User: The target is an FeS-binding protein from unclassified Nitrospirota.

Target sequence: MRRKVYLTFPRHLIQKSLIYQVGHQFEVVTNIRCASVTEDLGLVGLEFEGEPSEIKAALNFLEAEGVKVEPVVMDVVE

Starting binder: SPDSEENLKVFRLLDEFLEKNDVDAAEVYRLAKEENGFDEIDEMVKKAREKMSRKEAKELNAALAQFVLWVQYLKLLAKKEKQ

Backbone model:
């Protein structure tokens, strides 16, 4: 399964290794698609590939740390 | 910055990984500074990933994704210092 999300990191979380920890701790492959950092926050487009339960666990981990998670609707069927 | 030690650990891991697999680390770092360089980075490491274990390939991808975010953050900091 592939799932693309937008992640919003408060400034204090950008300095942590949360993206690395997600790809390390869960059976998911992560691919960064975009990153935009402002004074107060970081916006990251991240694509996950893995089992649906592993992707959900990874996203739950990020939310528990304080990262905002927003799904991206895919336009292409496949 | 307050988490510079953590950044160095991930950066060192990535650098060692690229060197071990004969990937041009300087070009990866240059592309990470570009807004649209990420797909090209993926192409550069693709062949090395095919030779790795699944676990190693996951580590590389995780380190690359984290590195790209931090490079963009460092660009913001550098721009603000010039202002």
């Amino acid at each position: 399964m592939r799932r693309k999300v937008y992640l919003t990191f408060p400034r204090h979380l950008i300095q942590k290794s949360l993206i690395y920890q997600v790809g390390h701790q869960f059976e998911v492959v992560t691919n960064i698609r975009c990153a935009s950092v402002t004074e107060d926050l970081g916006l990251v487009g991240l694509e996950f590939e893995g089992e649906p339960s592993e992707i959900k666990a990874a996203l739950n981990f990020l939310e528990a740390e304080g990262v905002k998670v927003e799904p991206v609707v895919m336009d292409v069927v496949e | 910055s307050p988490d510079s030690e953590e950044n160095l650990k991930v950066f060192r891991l990535l650098d060692e990984f690229l060197e071990k697999n004969d990937v041009d680390a300087a070009e990866v770092y240059r592309l990470a500074k570009e807004e649209n360089g990420f797909d090209e980075i993926d192409e550069m490491v693709k062949k090395a990933r095919e030779k790795m274990s699944r676990k190693e390939a996951k580590e590389l991808n995780a380190a690359l994704a984290q590195f790209v975010l931090w490079v963009q953050y460092l660009k913001l900091l550098a721009k603000k210092e010039k202002q």

All structures and binding effects here are model predictions, so experiments might show something different.

In which direction does the binder edit A65→D push binding?

Advisor: Upward, in the prediction. On binder helix 4, A65 only rests against the target's I32. Aspartate keeps that contact and hydrogen-bonds to T30 and the backbone of N31 and I32, probably because its short, polar side chain suits this strand's exposed backbone. The edit is carried forward.

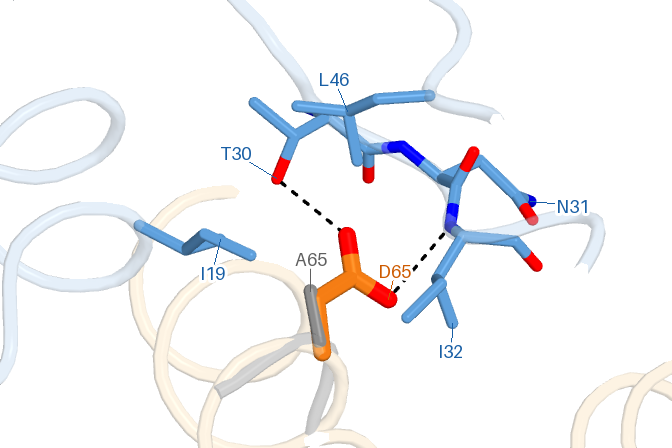
A65→D beside target T30, N31 and I32, with the old side chain gray, the new one orange and target residues blue. Throughout, dashed lines are the polar contacts of just the one model drawn; only those that persist from model to model count as bonds in the text.

User: Does P2→I + A62→E hurt or help binding?

Advisor: It is predicted to hurt badly, leaving no reliable bound structure. P2, on helix 1, has no lasting target contact, while A62, on helix 4, fits against the target's Y20 and G23. Crowding by glutamate is the likelier cause, though the edits are not separated.

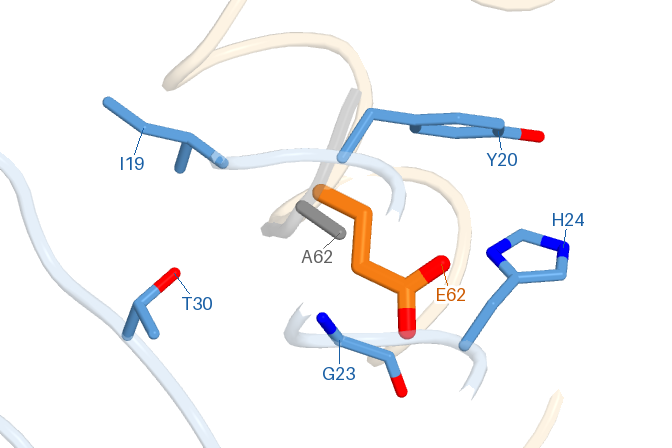
A62→E with target Y20, G23 and H24.

User: Would N7→R tighten or loosen the grip on the target?

Advisor: Neither, according to the model. N7, on helix 1, hydrogen-bonds to the backbone of target Q15, whereas arginine only grazes that residue. The bond appears dispensable, and the best design so far stays unchanged.

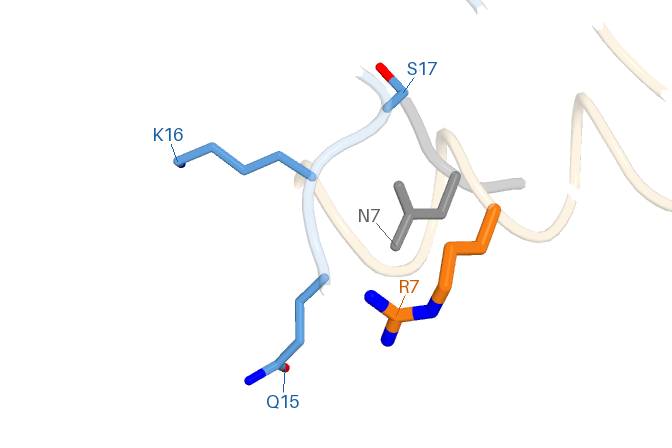
N7→R with target Q15, K16 and S17.

User: Is the W70→D variant an improvement or a regression over the best design so far?

Advisor: A predicted regression. W70, on helix 4, lies against target K16 and S17 and hydrogen-bonds to the backbone of I14 and K16. Aspartate hardly reaches I14, and the binder's E6, Q66 and Y73 also lose hydrogen bonds. The broad ring may steady this whole patch.

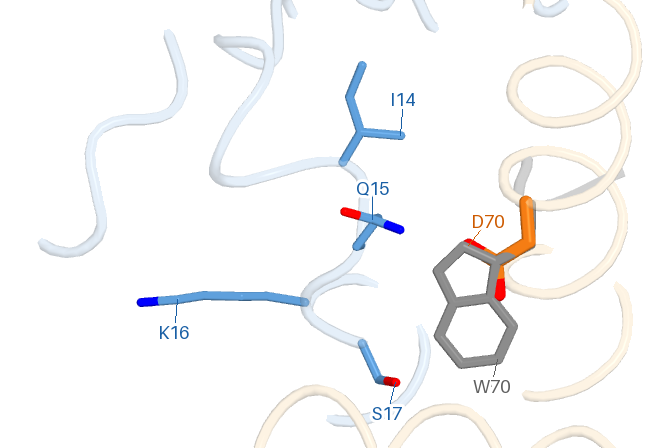
W70→D with target I14, K16 and S17.

User: Is D39→Y + L69→N enhancing, neutral or detrimental for affinity?

Advisor: Strongly detrimental in the prediction, with no dependable docking. D39, on helix 3, forms a salt bridge with target R33, and L69, on helix 4, sits among F9, I14, I19 and V44. Removing the charge or putting a polar amide in that hydrophobic pocket could each be responsible.

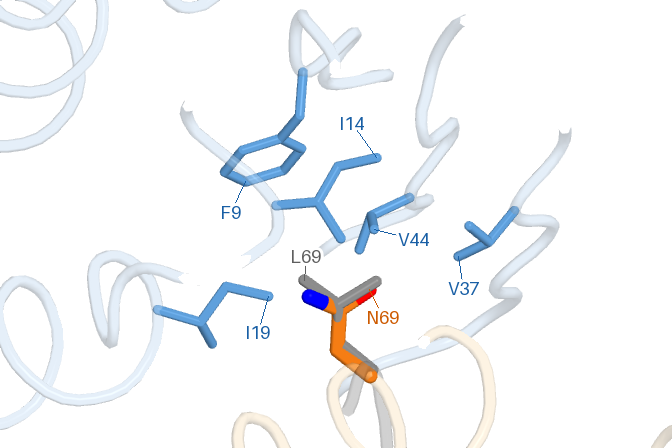
L69→N with target F9, I14, I19 and V44.

User: Which way does A62→Q alone push binding?

Advisor: Sharply downward, in the model, which no longer places the binder with confidence. Alanine's methyl group meets target Y20 and G23 where two helices lie close, and there seems to be no room for glutamine. Even an uncharged replacement is enough to cause trouble.

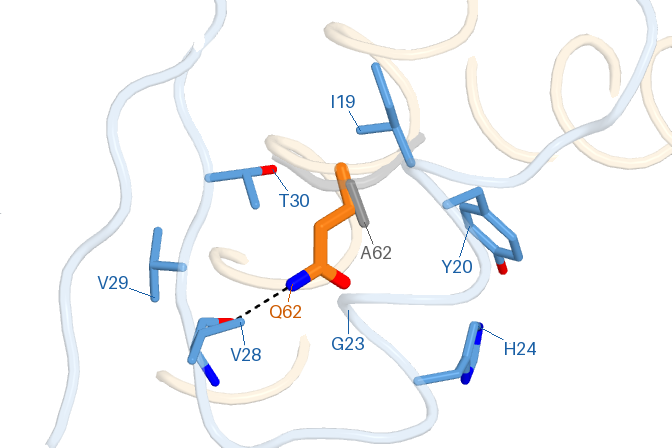
A62→Q with target Y20, G23 and H24.

User: Does E59→D + Q66→L hurt or help?

Advisor: It hurts predicted binding greatly. Both sit on helix 4. E59 hydrogen-bonds to target Y20 and H24, while the shorter aspartate merely touches H24. Q66 bonds to the backbone of K16, L18, I19 and Y20, which leucine cannot do, although it still contacts S17 and Y20. The lost polar contacts plausibly explain the drop.

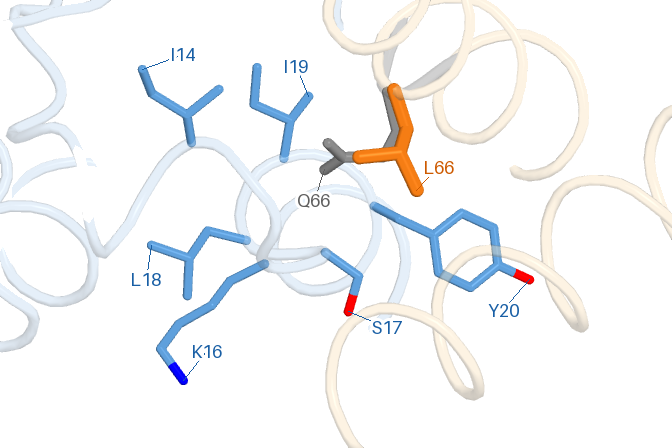
Q66→L with target K16 through Y20.

User: Would K58→R + L76→A tighten or loosen the grip?

Advisor: Tighten it, by prediction. At the start of this stretch of helix 4, arginine keeps lysine's hydrogen bond to the target's F26 backbone and its packing along E27, V28 and V29, but drops the bond to G23. Farther along, alanine retains T38 and gives up V37. These losses don't explain the gain, though binder F38 newly touches I32 and D65 reaches L46. Both edits are carried forward.

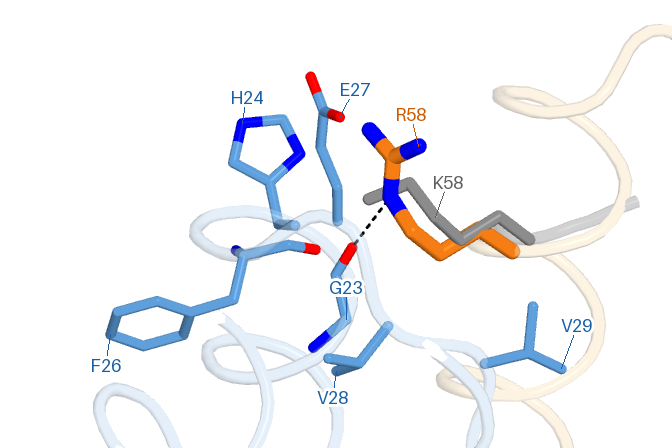
K58→R with target G23 and F26 through V29.

User: Is N7→H + A62→I an improvement or a regression?

Advisor: A large computed regression. Histidine preserves the bond to the target's Q15 backbone. Isoleucine touches G23 as well as Y20, but binder A63 loses Y20 and Q66 loses its bond to K16. Bulk at 62 may be wedging the helices apart.

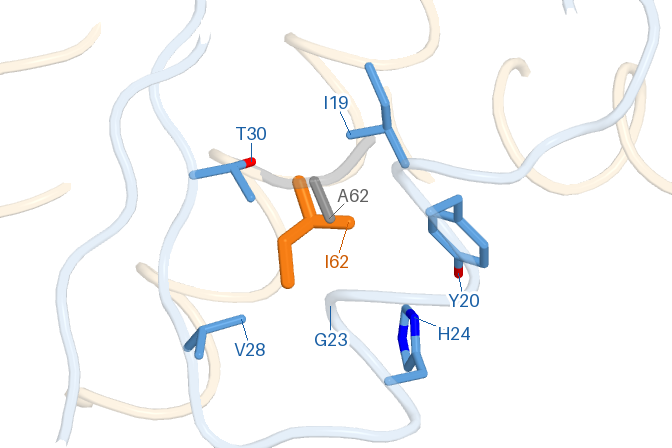
A62→I with target Y20, G23 and H24.

User: How would you classify the effect of L13→I + R58→Y on affinity?

Advisor: Neutral, as modelled, so neither is kept. On helix 1, leucine and isoleucine both just brush target Y20. Tyrosine at 58 loses the F26 backbone bond but covers G23 along with E27, V28 and V29, suggesting that packing can stand in for the bond.

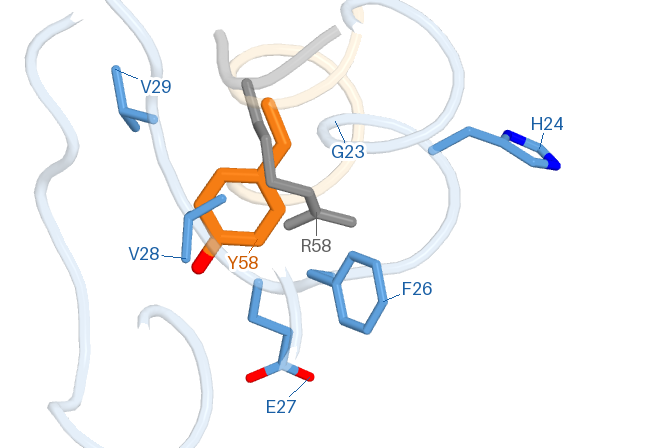
R58→Y with target G23 and F26 through V29.

User: In which direction does Q72→R move binding?

Advisor: Predicted binding stays about where it is. On helix 4, arginine keeps glutamine's contact with target V37 and adds a hydrogen bond to the A35 backbone. Losses elsewhere, including binder F38's contact with A35, may offset that. Q72 stays.

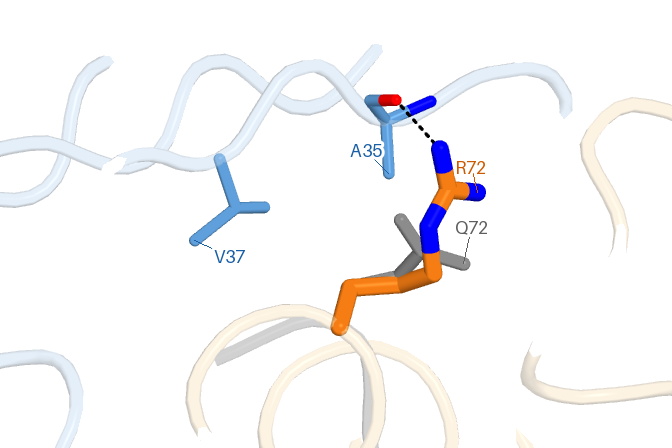
Q72→R with target A35 and V37.

User: Does F38→L + L69→I hurt or help?

Advisor: It hurts, the model says. On helix 3, F38 covers target I32, C34 and A35, and leucine trades A35 for R33. At 69, isoleucine contacts I19 and V44 instead of F9 and I14. Both replacements are hydrophobic, so shape probably matters at one or both sites.

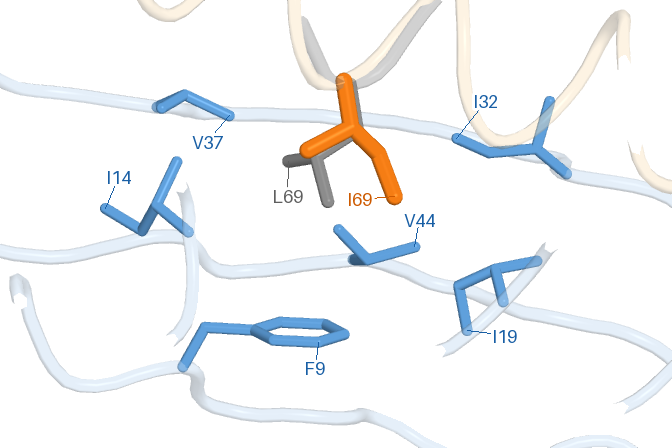
L69→I with target F9, I14, I19 and V44.

User: Would D42→N + Q66→V tighten or loosen the grip?

Advisor: Loosen it considerably, in the prediction. Asparagine at 42, on helix 3, keeps the hydrogen bond to target N31. Valine at 66 rests on S17, I19 and Y20 but makes none of glutamine's backbone bonds, so it is the stronger suspect.

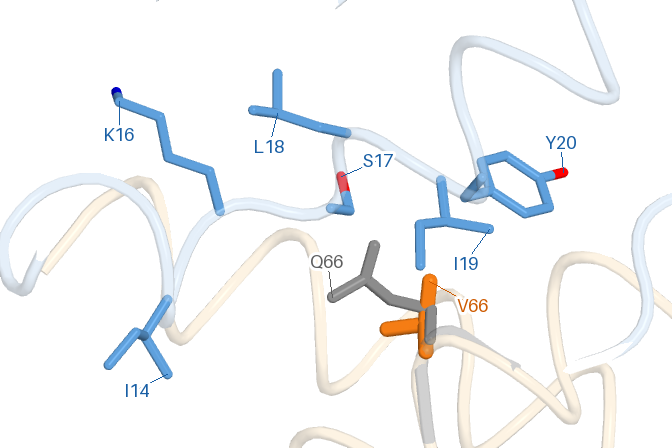
Q66→V with target K16 through Y20.

User: Is Q66→G + K80→G an improvement or a regression?

Advisor: A severe predicted regression. Glycine at 66 has no stable target contact, and glycine at 80, late in helix 4, loses the salt bridge to target E39. The flexible glycines may also weaken the helix.

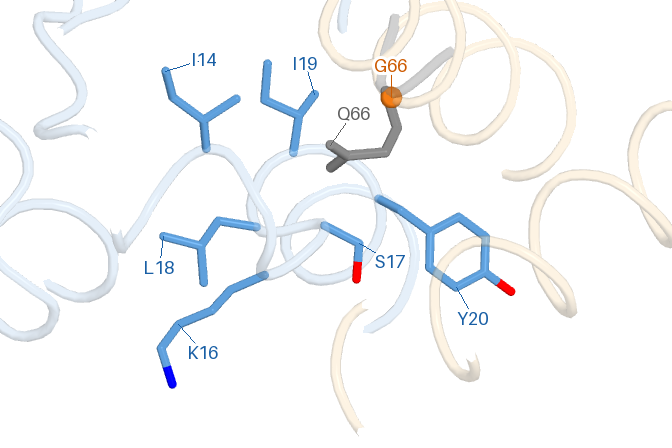
Q66→G with target K16 through Y20.

User: Is E59→K + L69→P enhancing, neutral or detrimental?

Advisor: Highly detrimental, as computed, with no credible complex emerging. The edits replace E59, which bonds to target H24, and L69, which packs against F9 and I14. Proline likely disrupts helix 4, though the charge reversal could contribute.

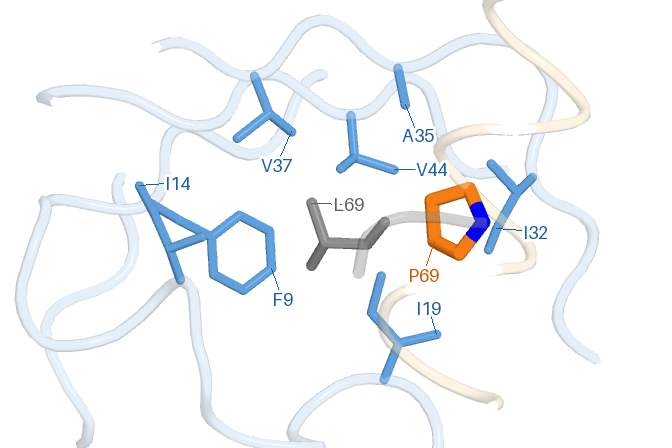
L69→P with target F9, I14 and I19.

User: Which way does D65→N + Y73→R push binding?

Advisor: Far downward, in the model. Asparagine still bonds to target T30 and I32 but loses the N31 backbone bond and the L46 contact. Y73, on helix 4, spans I14, Q15, V37 and E39. Arginine keeps only I14 and V37 and brings a positive charge near target R11, where repulsion may add to the cost.

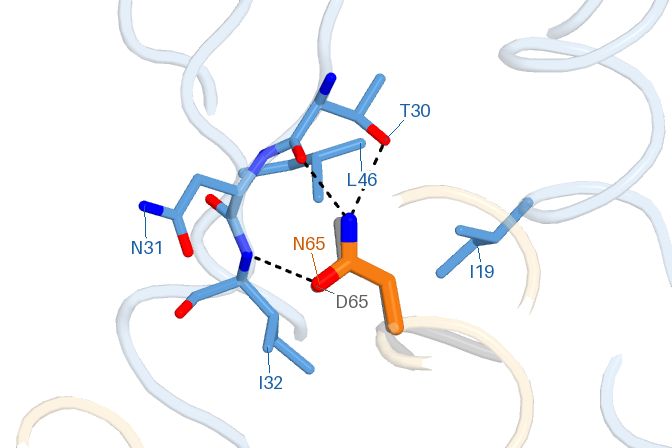
D65→N with target T30, N31, I32 and L46.

User: Does A62→K + A63→S hurt or help?

Advisor: It is expected to hurt a great deal. Both alanines sit against target Y20. Lysine adds contact with G23 and a hydrogen bond to H24, but binder E59 loses its own H24 bond, and serine scarcely touches Y20. This again fits crowding at 62, though serine may share the blame.

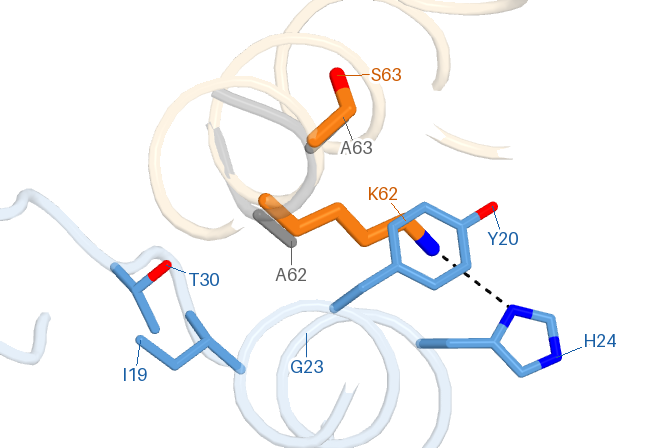
A62→K + A63→S with target Y20, G23 and H24.

User: Would A62→G + Q66→D tighten or loosen the grip?

Advisor: Tighten it, the prediction says. Glycine only skims target I19, Y20 and T30. Aspartate gives up the backbone bonds to K16 and L18 but keeps those to I19 and Y20, while binder N7 gains a bond to S17 and K55 to H24. Smaller residues may let the helix settle closer while staying anchored, but neither edit can be credited alone. Both are carried forward.

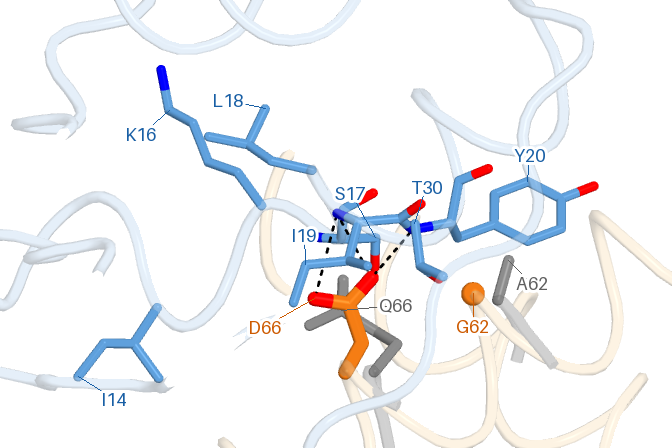
A62→G + Q66→D with target S17, I19, Y20 and T30.

User: Is E81→A an improvement or a regression?

Advisor: Neither; it is predicted to perform on par, and is not kept. Near the end of helix 4, neither side chain makes a sustained contact with the target.

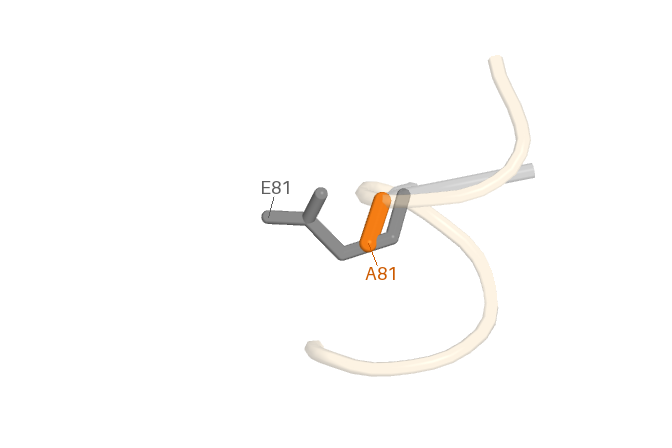
E81→A, with no target residue close enough to be drawn.

User: Which design is best overall?

Advisor: The one carrying K58→R + A62→G + A65→D + Q66→D + L76→A. It is predicted to bind far better than the starting binder, with a confidently modelled interface.

Final sequence: SPDSEENLKVFRLLDEFLEKNDVDAAEVYRLAKEENGFDEIDEMVKKAREKMSRKEARELNGALDDFVLWVQYLKALAKKEKQ

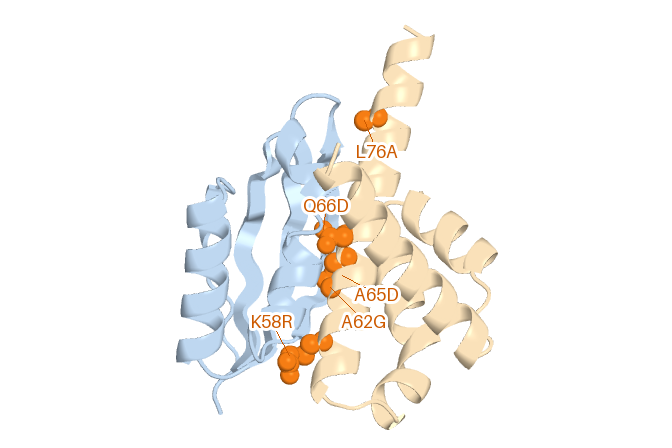
The final complex, with the target pale blue, the binder pale orange and side chains that differ from the start as orange spheres.

User: What does this target want from a binder?

Advisor: The predictions favor a closely fitting helix 4 that offers polar groups to exposed target backbone. Aspartate at binder position 65 engages T30 through I32, the clearest gain from a single edit. Position 66 appears to need hydrogen bonds to the I19 and Y20 backbone, from glutamine or, alongside G62, aspartate. Position 62 is best kept tiny.

Around these, the predictions favor leucine at 69 against target F9 and I14, and aromatic residues at 38, 70 and 73. Position 58 accepts a long or broad side chain across E27 and V28. Binder D39 and K80 keep salt bridges to target R33 and E39, and E59 bonds to H24, though none is varied alone. Positions 7, 72 and 81 tolerate the replacements tried.

The predictions argue against bulk at 62, nonpolar residues or glycine at 66, aspartate at 70, a polar residue or proline at 69, and possibly positive charge near target R11. Most of these warnings come from paired edits, so those resting on A62→Q and W70→D are the firmest.